The target is a halobacterial output domain-containing protein from Halococcoides cellulosivorans, or possibly one domain of it. Its binding site combines an exposed beta strand with neighbouring helices and loops.

Target sequence: MAPSTAVVETVAYATDRDPTTLDPLYEAIDPDALDRLIRSSADRSAEAVVRFSYLDCTITVRADGTVVVDR

Starting binder, a 126-residue nanobody (VHH): EVQLQASGGGLVQAGGSLRLSCAASGRTISRYVFAWFRQAPGKEREFVTAINGSTGSTSYTDSVKGRFTISRDNAKNTVYLEMNSLKPEDTAVYYCATLMLAKGAIVFLSGAYDYWGQGTQVTVSS

Computed backbone of the complex, before any changes:
């Protein structure tokens, strides 16, 4: 699963919403750039790579592809 | 292509202050994330702070919170690091780095940055 897709699905779950009803991710971060950034960071560590805001949540994506949502 | 020039390092006594500058050329900084990393002798390069050039969002490593301030001047295409209450453990070569990314993001991993300036030495004596 691409990191950009994982972000949308994780936020949808965290906010109890249908993923198709969320505002587009590209308004917060370029999904293709996010995917390339995480792919190039493939050291499989739990270290944070990027943090950004999406739908009033703070999103952290780790080098292993893990998405953390903090409201 | 972006070229970065870091300057402002020097020798200072503990408790003192320094201001580092990172001047960018080739592209405007408003579409870029900028970070300062530092590397002490025999240690790995570590994240210090970053600023998103478009939104001004910032992040700081815990050991510098409240003492260091990152800022930007888009008109001068320059990022600054104000370092106050300096400690001997702040001694390191400081590097600025950047990458083009979507607005609002902060990037922590050094390997993710595309462009690096030459370092500037900061030495804090006791």
């Amino acid at each position: 699963m691409a990191p950009s897709t994982a972000v949308v699905e994780t936020v949808a779950y965290a906010t109890d919403r249908d993923p198709t009803t969320l505002d587009p991710l590209y308004e917060a971060i370029d999904p293709d750039a996010l995917d390339r950034l995480i792919r190039s960071s493939a050291d499989r560590s739990a270290e944070a790579v990027v943090r950004f805001s999406y739908l009033d949540c703070t999103i952290t994506v780790r080098a292993d592809g893990t998405v953390v949502v903090d409201r | 292509e972006v070229q970065l020039q870091a300057s402002g390092g020097g020798l200072v006594q503990a408790g003192g202050s320094l201001r580092l500058s990172c001047a960018a050329s080739g592209r405007t900084i408003s579409r870029y994330v900028f970070a300062w990393f530092r590397q002490a002798p025999g240690k790995e390069r570590e994240f210090v702070t970053a600023i998103n050039g478009s939104t001004g969002s910032t992040s700081y490593t815990d050991s510098v919170k409240g003492r260091f301030t990152i800022s930007r001047d888009n008109a001068k295409n320059t990022v600054y690091l104000e370092m106050n209450s300096l400690k001997p453990e702040d001694t390191a070569v400081y590097y600025c780095a950047t990458l083009m990314l979507a607005k609002g993001a902060i990037v922590f991993l050094s390997g993710a940055y595309d462009y690096w300036g030459q370092g500037t030495q900061v030495t804090v004596s006791s």

Numbering runs sequentially along each chain, without an antibody scheme. All structures and effects on binding were computed, not measured.

The starting binder relied mostly on its CDR3 loop, where Ile106 and Phe108 formed backbone hydrogen bonds with the target strand at Arg51 and Val49. Binder Lys103, Val107, Leu109 and Ala112 added packing, and Ser59 in CDR2 hydrogen-bonded to target Arg51. Each trial modified the reference, meaning the best design so far, and mutations were kept only when the variant improved on it.

## Trial 1

The Val107Ile/Ala112Glu variant was predicted to bind far more weakly than the reference. Binder Val107 had rested against target Val50, and Ala112 against target Leu37, but the variant could not be placed reliably. Extra bulk and a charge may both have suited this nonpolar patch poorly.

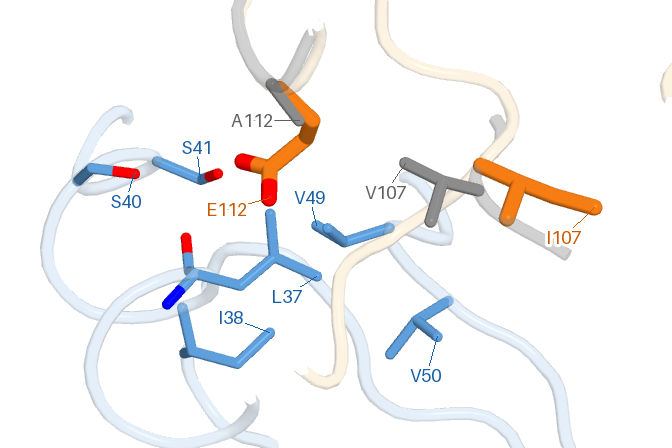
Val107Ile/Ala112Glu laid onto the reference pose, with old side chains gray, new ones orange and target residues, including Leu37 and Val50, blue. Here and below, any dashes link polar atoms that lie close in one sampled model; a bond that most other predictions lack is treated as absent in the text.

## Trial 2

For Leu99Glu/Ala112Glu, the computed verdict was a severely impaired binder. Binder Leu99 had made no steady contact, and no dependable pose emerged. Glutamate beside target Leu37 was again a suspect, although the charge at binder position 99 could have disturbed CDR3 itself.

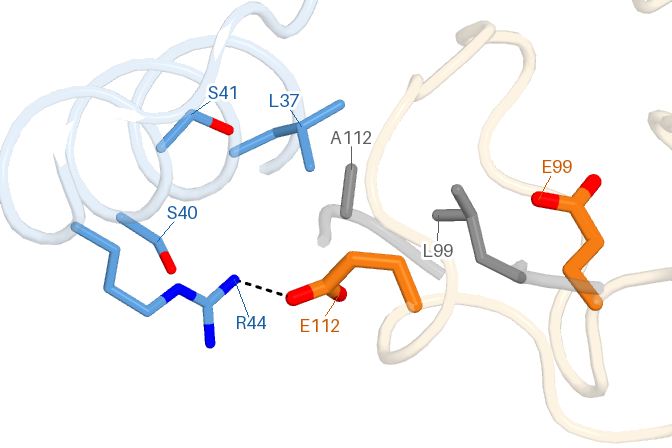
Leu99Glu/Ala112Glu with target Leu37, Ser40, Ser41 and Arg44.

## Trial 3

Ile106Trp/Val107Thr/Phe108Tyr brought a large decrease in predicted binding. These binder residues had lain along target Ala48 to Arg51, and the pose became uncertain. A bulky indole and new hydroxyl groups plausibly disrupted the strand pairing, but their effects could not be separated.

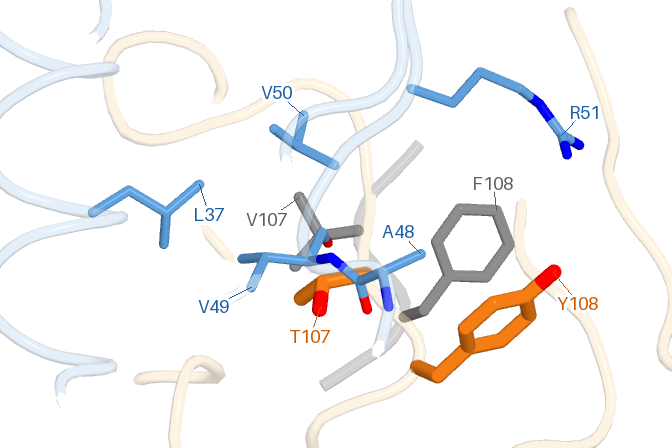
Val107Thr and Phe108Tyr laid onto the reference pose, beside target Leu37 and Ala48 to Arg51.

## Trial 4

For Ala102Ile/Ala105Glu/Phe108Leu, modelled binding deteriorated sharply. Binder Ala102 had grazed target Ala28, while Ala105 sat close to target Ile29, Val50, Arg51 and Phe52. No reliable pose remained, perhaps because that largely nonpolar space could not accept glutamate, or because leucine could not replace the ring of binder Phe108.

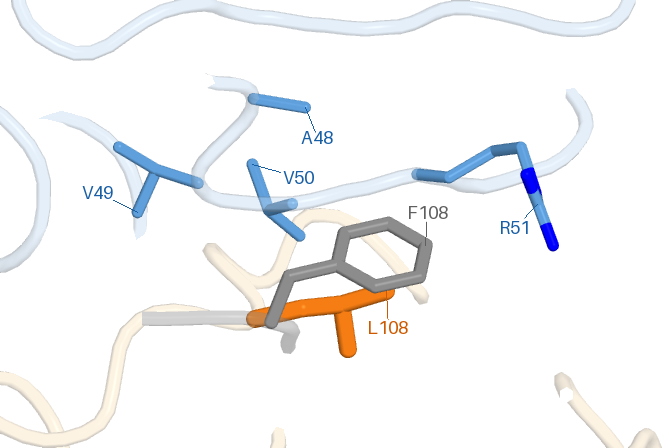
Phe108Leu laid onto the reference pose, beside target Ala48 to Arg51.

## Trial 5

Ser59Asn/Ile106Gln appeared highly unfavorable to binding in the prediction. Both original binder residues had hydrogen-bonded to target Arg51, and the variant found no convincing placement. Glutamine keeps the backbone groups that Ile106 used, so any harm there may have come through loop shape.

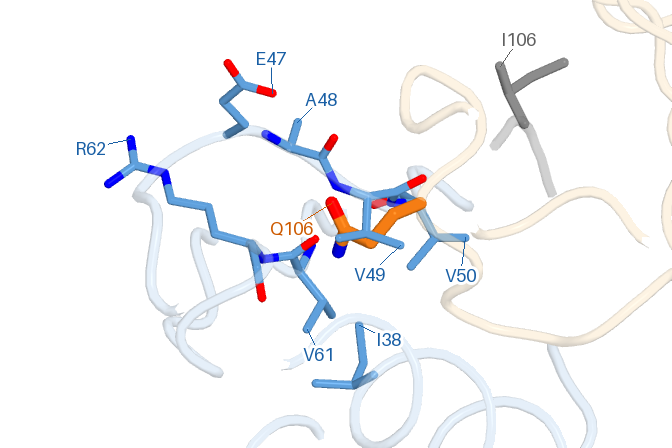
Ile106Gln laid onto the reference pose, with target residues including Ala48, Val49 and Val50.

## Trial 6

Introducing Arg31Asn/Ser57Thr/Leu109Gln gave much tighter predicted binding. Binder Leu109 had leaned on target Ser41 and Val49; glutamine kept the Val49 contact and hydrogen-bonded to Ser41. An amide suits a serine neighbour, which offers a likely explanation. Binder positions 31 (CDR1) and 57 (CDR2) had no steady contacts before or after, but may have helped indirectly. All three mutations entered the reference.

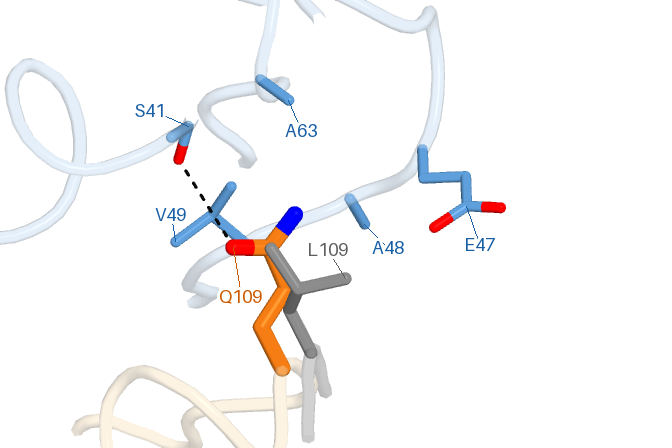
Leu109Gln with target Ser41, Glu47, Ala48, Val49 and Ala63.

## Trial 7

The Ala105Tyr/Phe108Leu/Ala112Thr variant was expected to bind far more weakly than the new reference. Its pose was unresolved. Binder Phe108 had covered target Ala48 to Arg51, and leucine offers less surface, while enlarging both alanines may have crowded target Phe52 and Leu37.

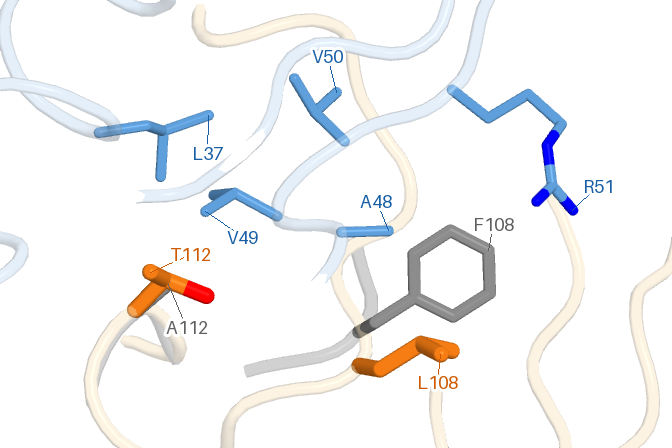
Phe108Leu and Ala112Thr laid onto the reference pose, near target Leu37 and Ala48 to Arg51.

## Trial 8

Leu101Ile/Gly104Ala/Ile106Val yielded a greatly impaired binder in the prediction. Binder Leu101 had contacted target Ile29, and Gly104 had brushed target Arg51. Although chemically conservative, the mutations left no trustworthy pose, possibly because new branching at 101 and the loss of glycine restricted the loop's backbone.

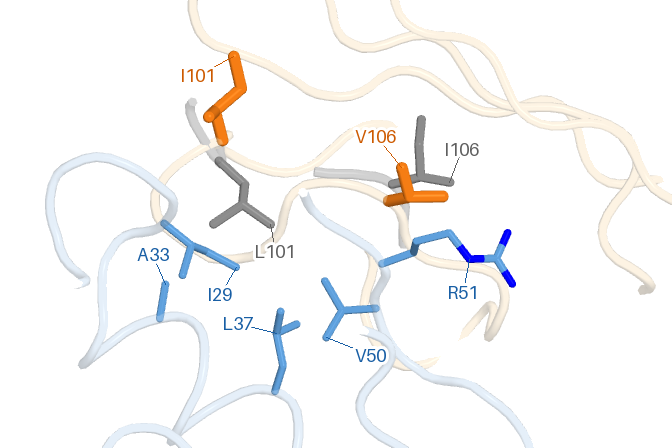
Leu101Ile and Ile106Val laid onto the reference pose, with target residues including Ile29 and Arg51.

## Trial 9

With Lys103His/Ala105Thr/Phe108Tyr, the computed change in binding was a large decrease. Binder Lys103 had lain against target Glu27 and Ala28, where a long, positive side chain may fit better than histidine. The variant could not be positioned with confidence, and the changes facing the target strand were equally plausible causes.

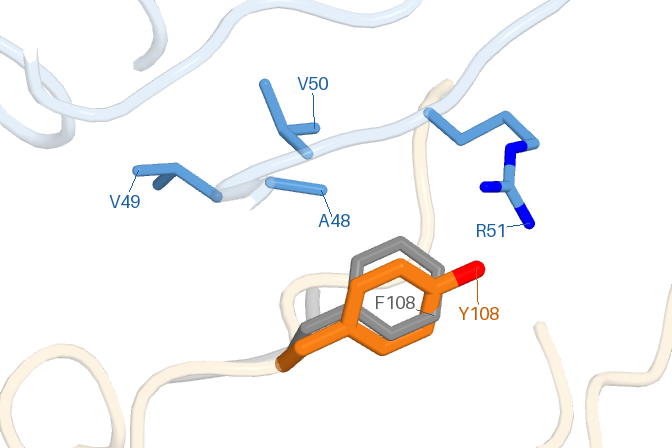
Phe108Tyr laid onto the reference pose, beside target Ala48 to Arg51.

## Trial 10

For Val107Ile/Gln109Leu, predicted binding deteriorated greatly. Binder Ile107 still touched target Val50, and Leu109 still touched target Val49, but the hydrogen bond to target Ser41 disappeared. This supported a polar group at binder position 109, though the larger Ile107 could have shared the blame.

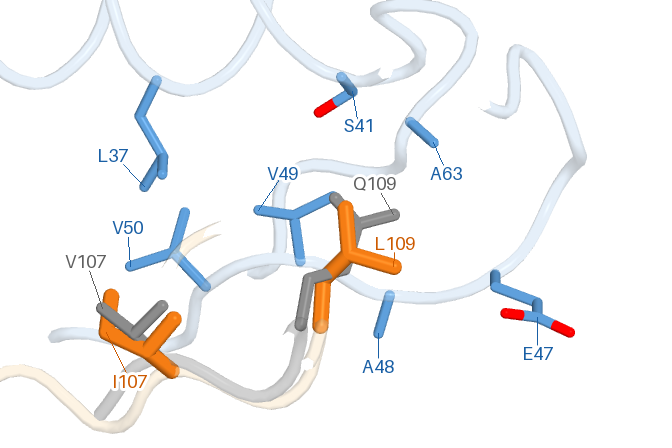
Val107Ile/Gln109Leu with target residues including Ser41, Val49 and Val50.

## Trial 11

Leu99Phe/Phe108Val seemed strongly unfavorable to modelled binding. Binder Leu99 had only skimmed target Leu37, whereas Phe108 had spread along the target strand. No secure pose was found; valine may have been too short to replace that ring, or Phe99 too large for its surroundings.

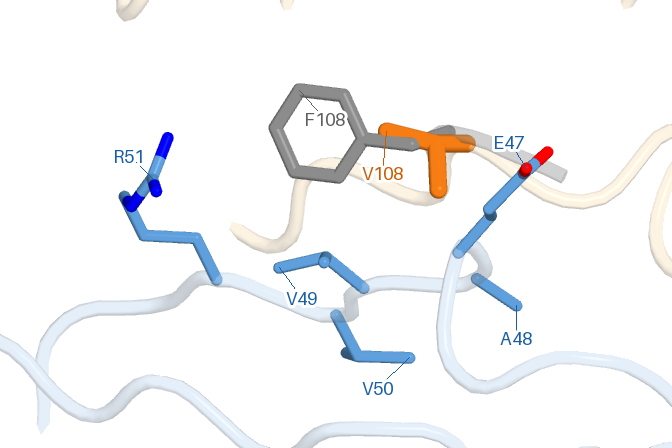
Phe108Val with target Glu47 to Arg51.

## Trial 12

Introducing Ala102Ser/Ile106Lys/Phe108Trp led to much looser predicted binding. The binder adopted a different pose, with Ser102 contacting target Pro19, Thr20, Leu22 and Leu25, and Lys106 hydrogen-bonding to target Asp32. Binder Trp108 had no steady partner. The new contacts apparently did not compensate for the lost pairing with target Val49 and Arg51.

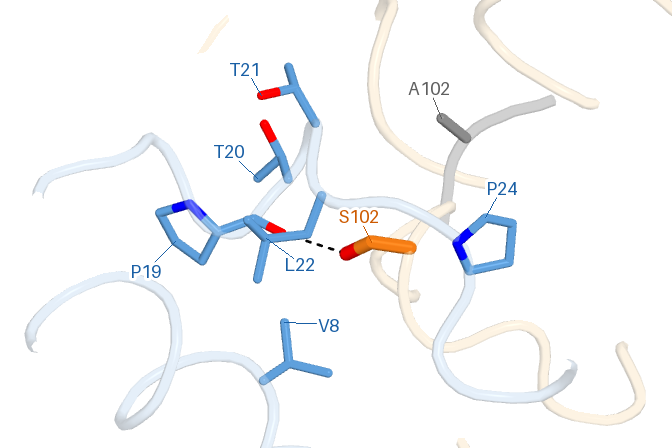
Ala102Ser with the old binder laid onto the new pose, near target Pro19, Thr20 and Leu22.

## Trial 13

The Ala105Phe/Ile106Ala variant was predicted to bind far less well than the reference. Its placement was uncertain. Phenylalanine may have overfilled the space by target Ile29 and Phe52, while alanine favors an extended strand less than isoleucine does.

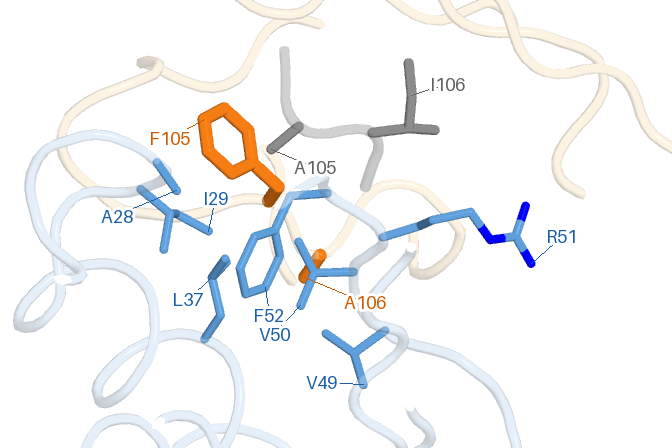
Ala105Phe/Ile106Ala laid onto the reference pose, with target residues including Ile29, Arg51 and Phe52.

## Trial 14

The computed verdict on Leu101Val/Ala105Ser was a much poorer binder. Both original binder residues had touched target Ile29, and no credible pose survived. Shortening one and making the other polar may have weakened this hydrophobic contact.

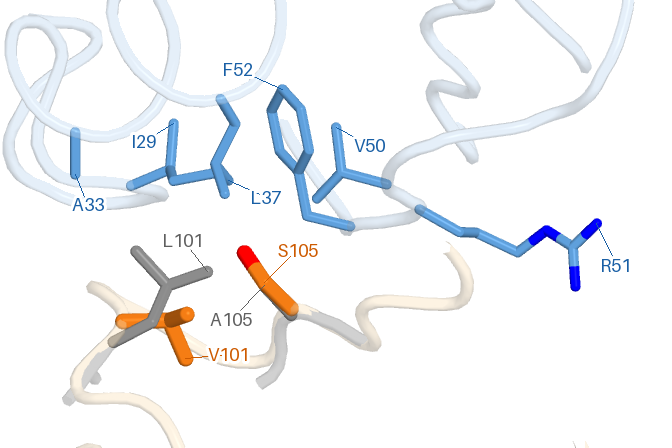
Leu101Val/Ala105Ser laid onto the reference pose, with target residues including Ile29, Ala33 and Phe52.

## Trial 15

Val107Ile/Asp114Lys produced a steep decrease in predicted binding. Binder residue 107 shifted its contact from target Val50 to Leu37, while position 114 had no steady contact in either form. These contacts hardly explained so large a loss; the charge reversal may have altered CDR3 internally.

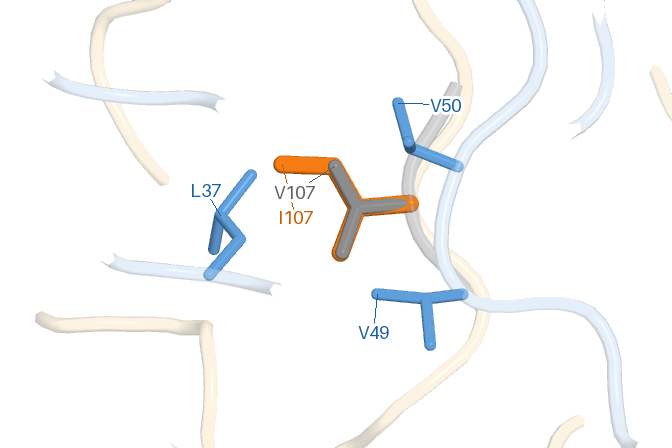
Val107Ile with target Leu37, Val49 and Val50.

## Trial 16

For Lys103Tyr/Phe108Asn/Gln109Asp, modelled binding worsened drastically. The binder moved to the target's chain ends: Tyr103 met target Met1, Asn108 paired with the backbone of target Val69, and Asp109 formed a salt bridge with target Arg71. Losing the ring at 108 and adding an acid at 109 may have made the original site untenable.

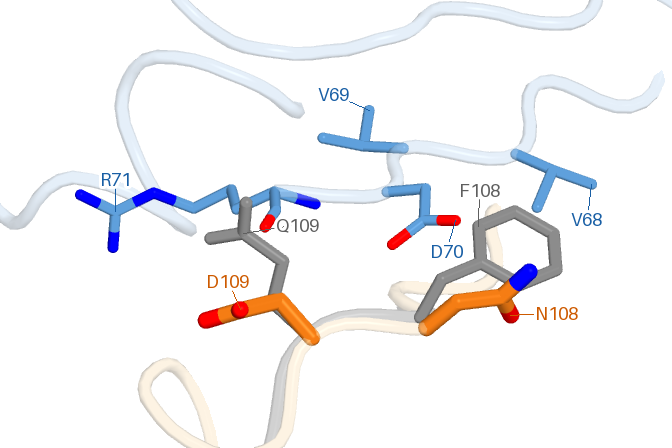
Phe108Asn and Gln109Asp with the old binder laid onto the new pose, beside target Val68 to Arg71.

## Trial 17

Leu99Pro/Ile106Phe appeared very unfavorable to computed binding. Binder Phe106 kept the backbone hydrogen bond to target Arg51, and position 99 lost only a faint contact with target Leu37. The contacts did not account for the drop, though proline could have distorted the base of CDR3.

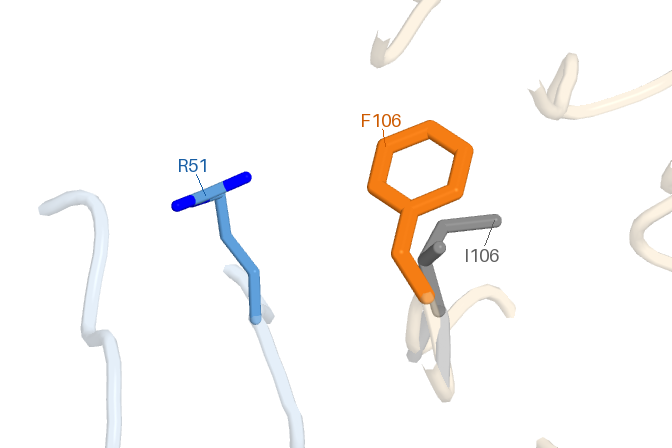
Ile106Phe with target Arg51.

## Trial 18

Introducing Met100Phe/Ala102Ser gave tighter predicted binding. Neither binder position contacted the target steadily before or after, but binder Val107 gained packing against target Leu37. The benefit was therefore probably indirect, perhaps through loop shape. Both mutations joined the reference.

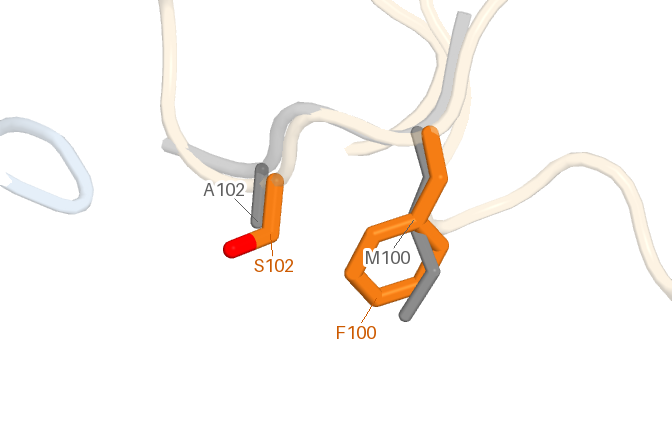
Met100Phe/Ala102Ser, with no target residue close enough to be drawn.

## Trial 19

The Gln109Lys/Gly111Ser variant was predicted to bind more strongly than the reference. Binder Lys109 exchanged the hydrogen bond to target Ser41 for salt bridges with target Asp43 and Glu47, while lying against Ser41, Glu47, Val49 and Ala63. Lysine's nonpolar stem and charged tip plausibly suited this acidic corner. Binder Ser111 also grazed target Ser41, and binder Val107 gained packing with target Val50, so lysine could not take sole credit. Both mutations were kept.

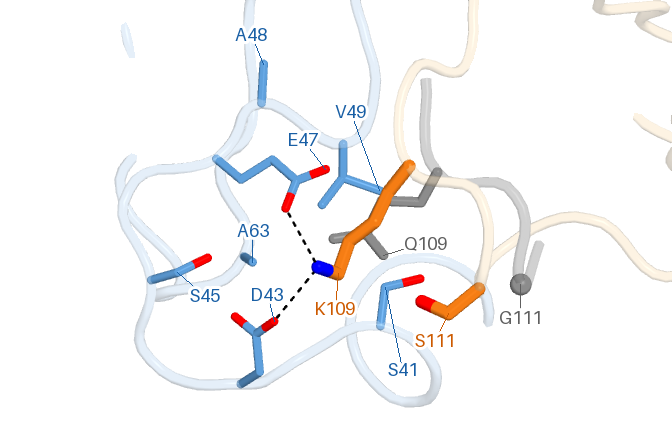
Gln109Lys/Gly111Ser with target residues including Ser41, Asp43, Glu47 and Val49.

## The final design

The best design came from trial 19 and carried Arg31Asn/Ser57Thr/Met100Phe/Ala102Ser/Leu109Lys/Gly111Ser. It was predicted to bind far better than the start, with a confidently modelled interface.

Final sequence: EVQLQASGGGLVQAGGSLRLSCAASGRTISNYVFAWFRQAPGKEREFVTAINGSTGTTSYTDSVKGRFTISRDNAKNTVYLEMNSLKPEDTAVYYCATLFLSKGAIVFKSSAYDYWGQGTQVTVSS

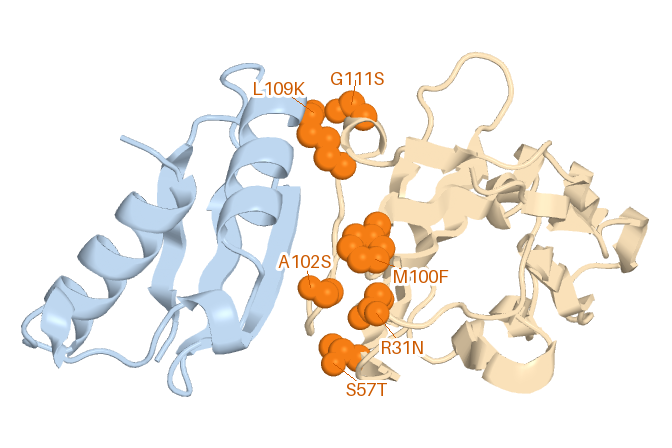
The final complex, with the target pale blue, the binder pale orange and side chains that differ from the start as orange spheres.

The predictions favored a CDR3 whose backbone at 106 and 108 paired with target Arg51 and Val49. The best designs kept binder Ile106 and Phe108, with compact, nonpolar Val107 and Ala112 over the patch formed by target Val50 and Leu37. They also retained binder Lys103 beside target Glu27 to Ile29, and binder Ser59 bonded to target Arg51. At binder position 109, they favored a long side chain with a polar tip, especially lysine reaching target Asp43 and Glu47.

The predictions argued against replacing binder Ile106, Val107 or Phe108, enlarging Ala105 or Ala112, changing Leu101, or placing acids at 105, 109 or 112. Because every trial combined mutations, these preferences remained inferences about individual positions.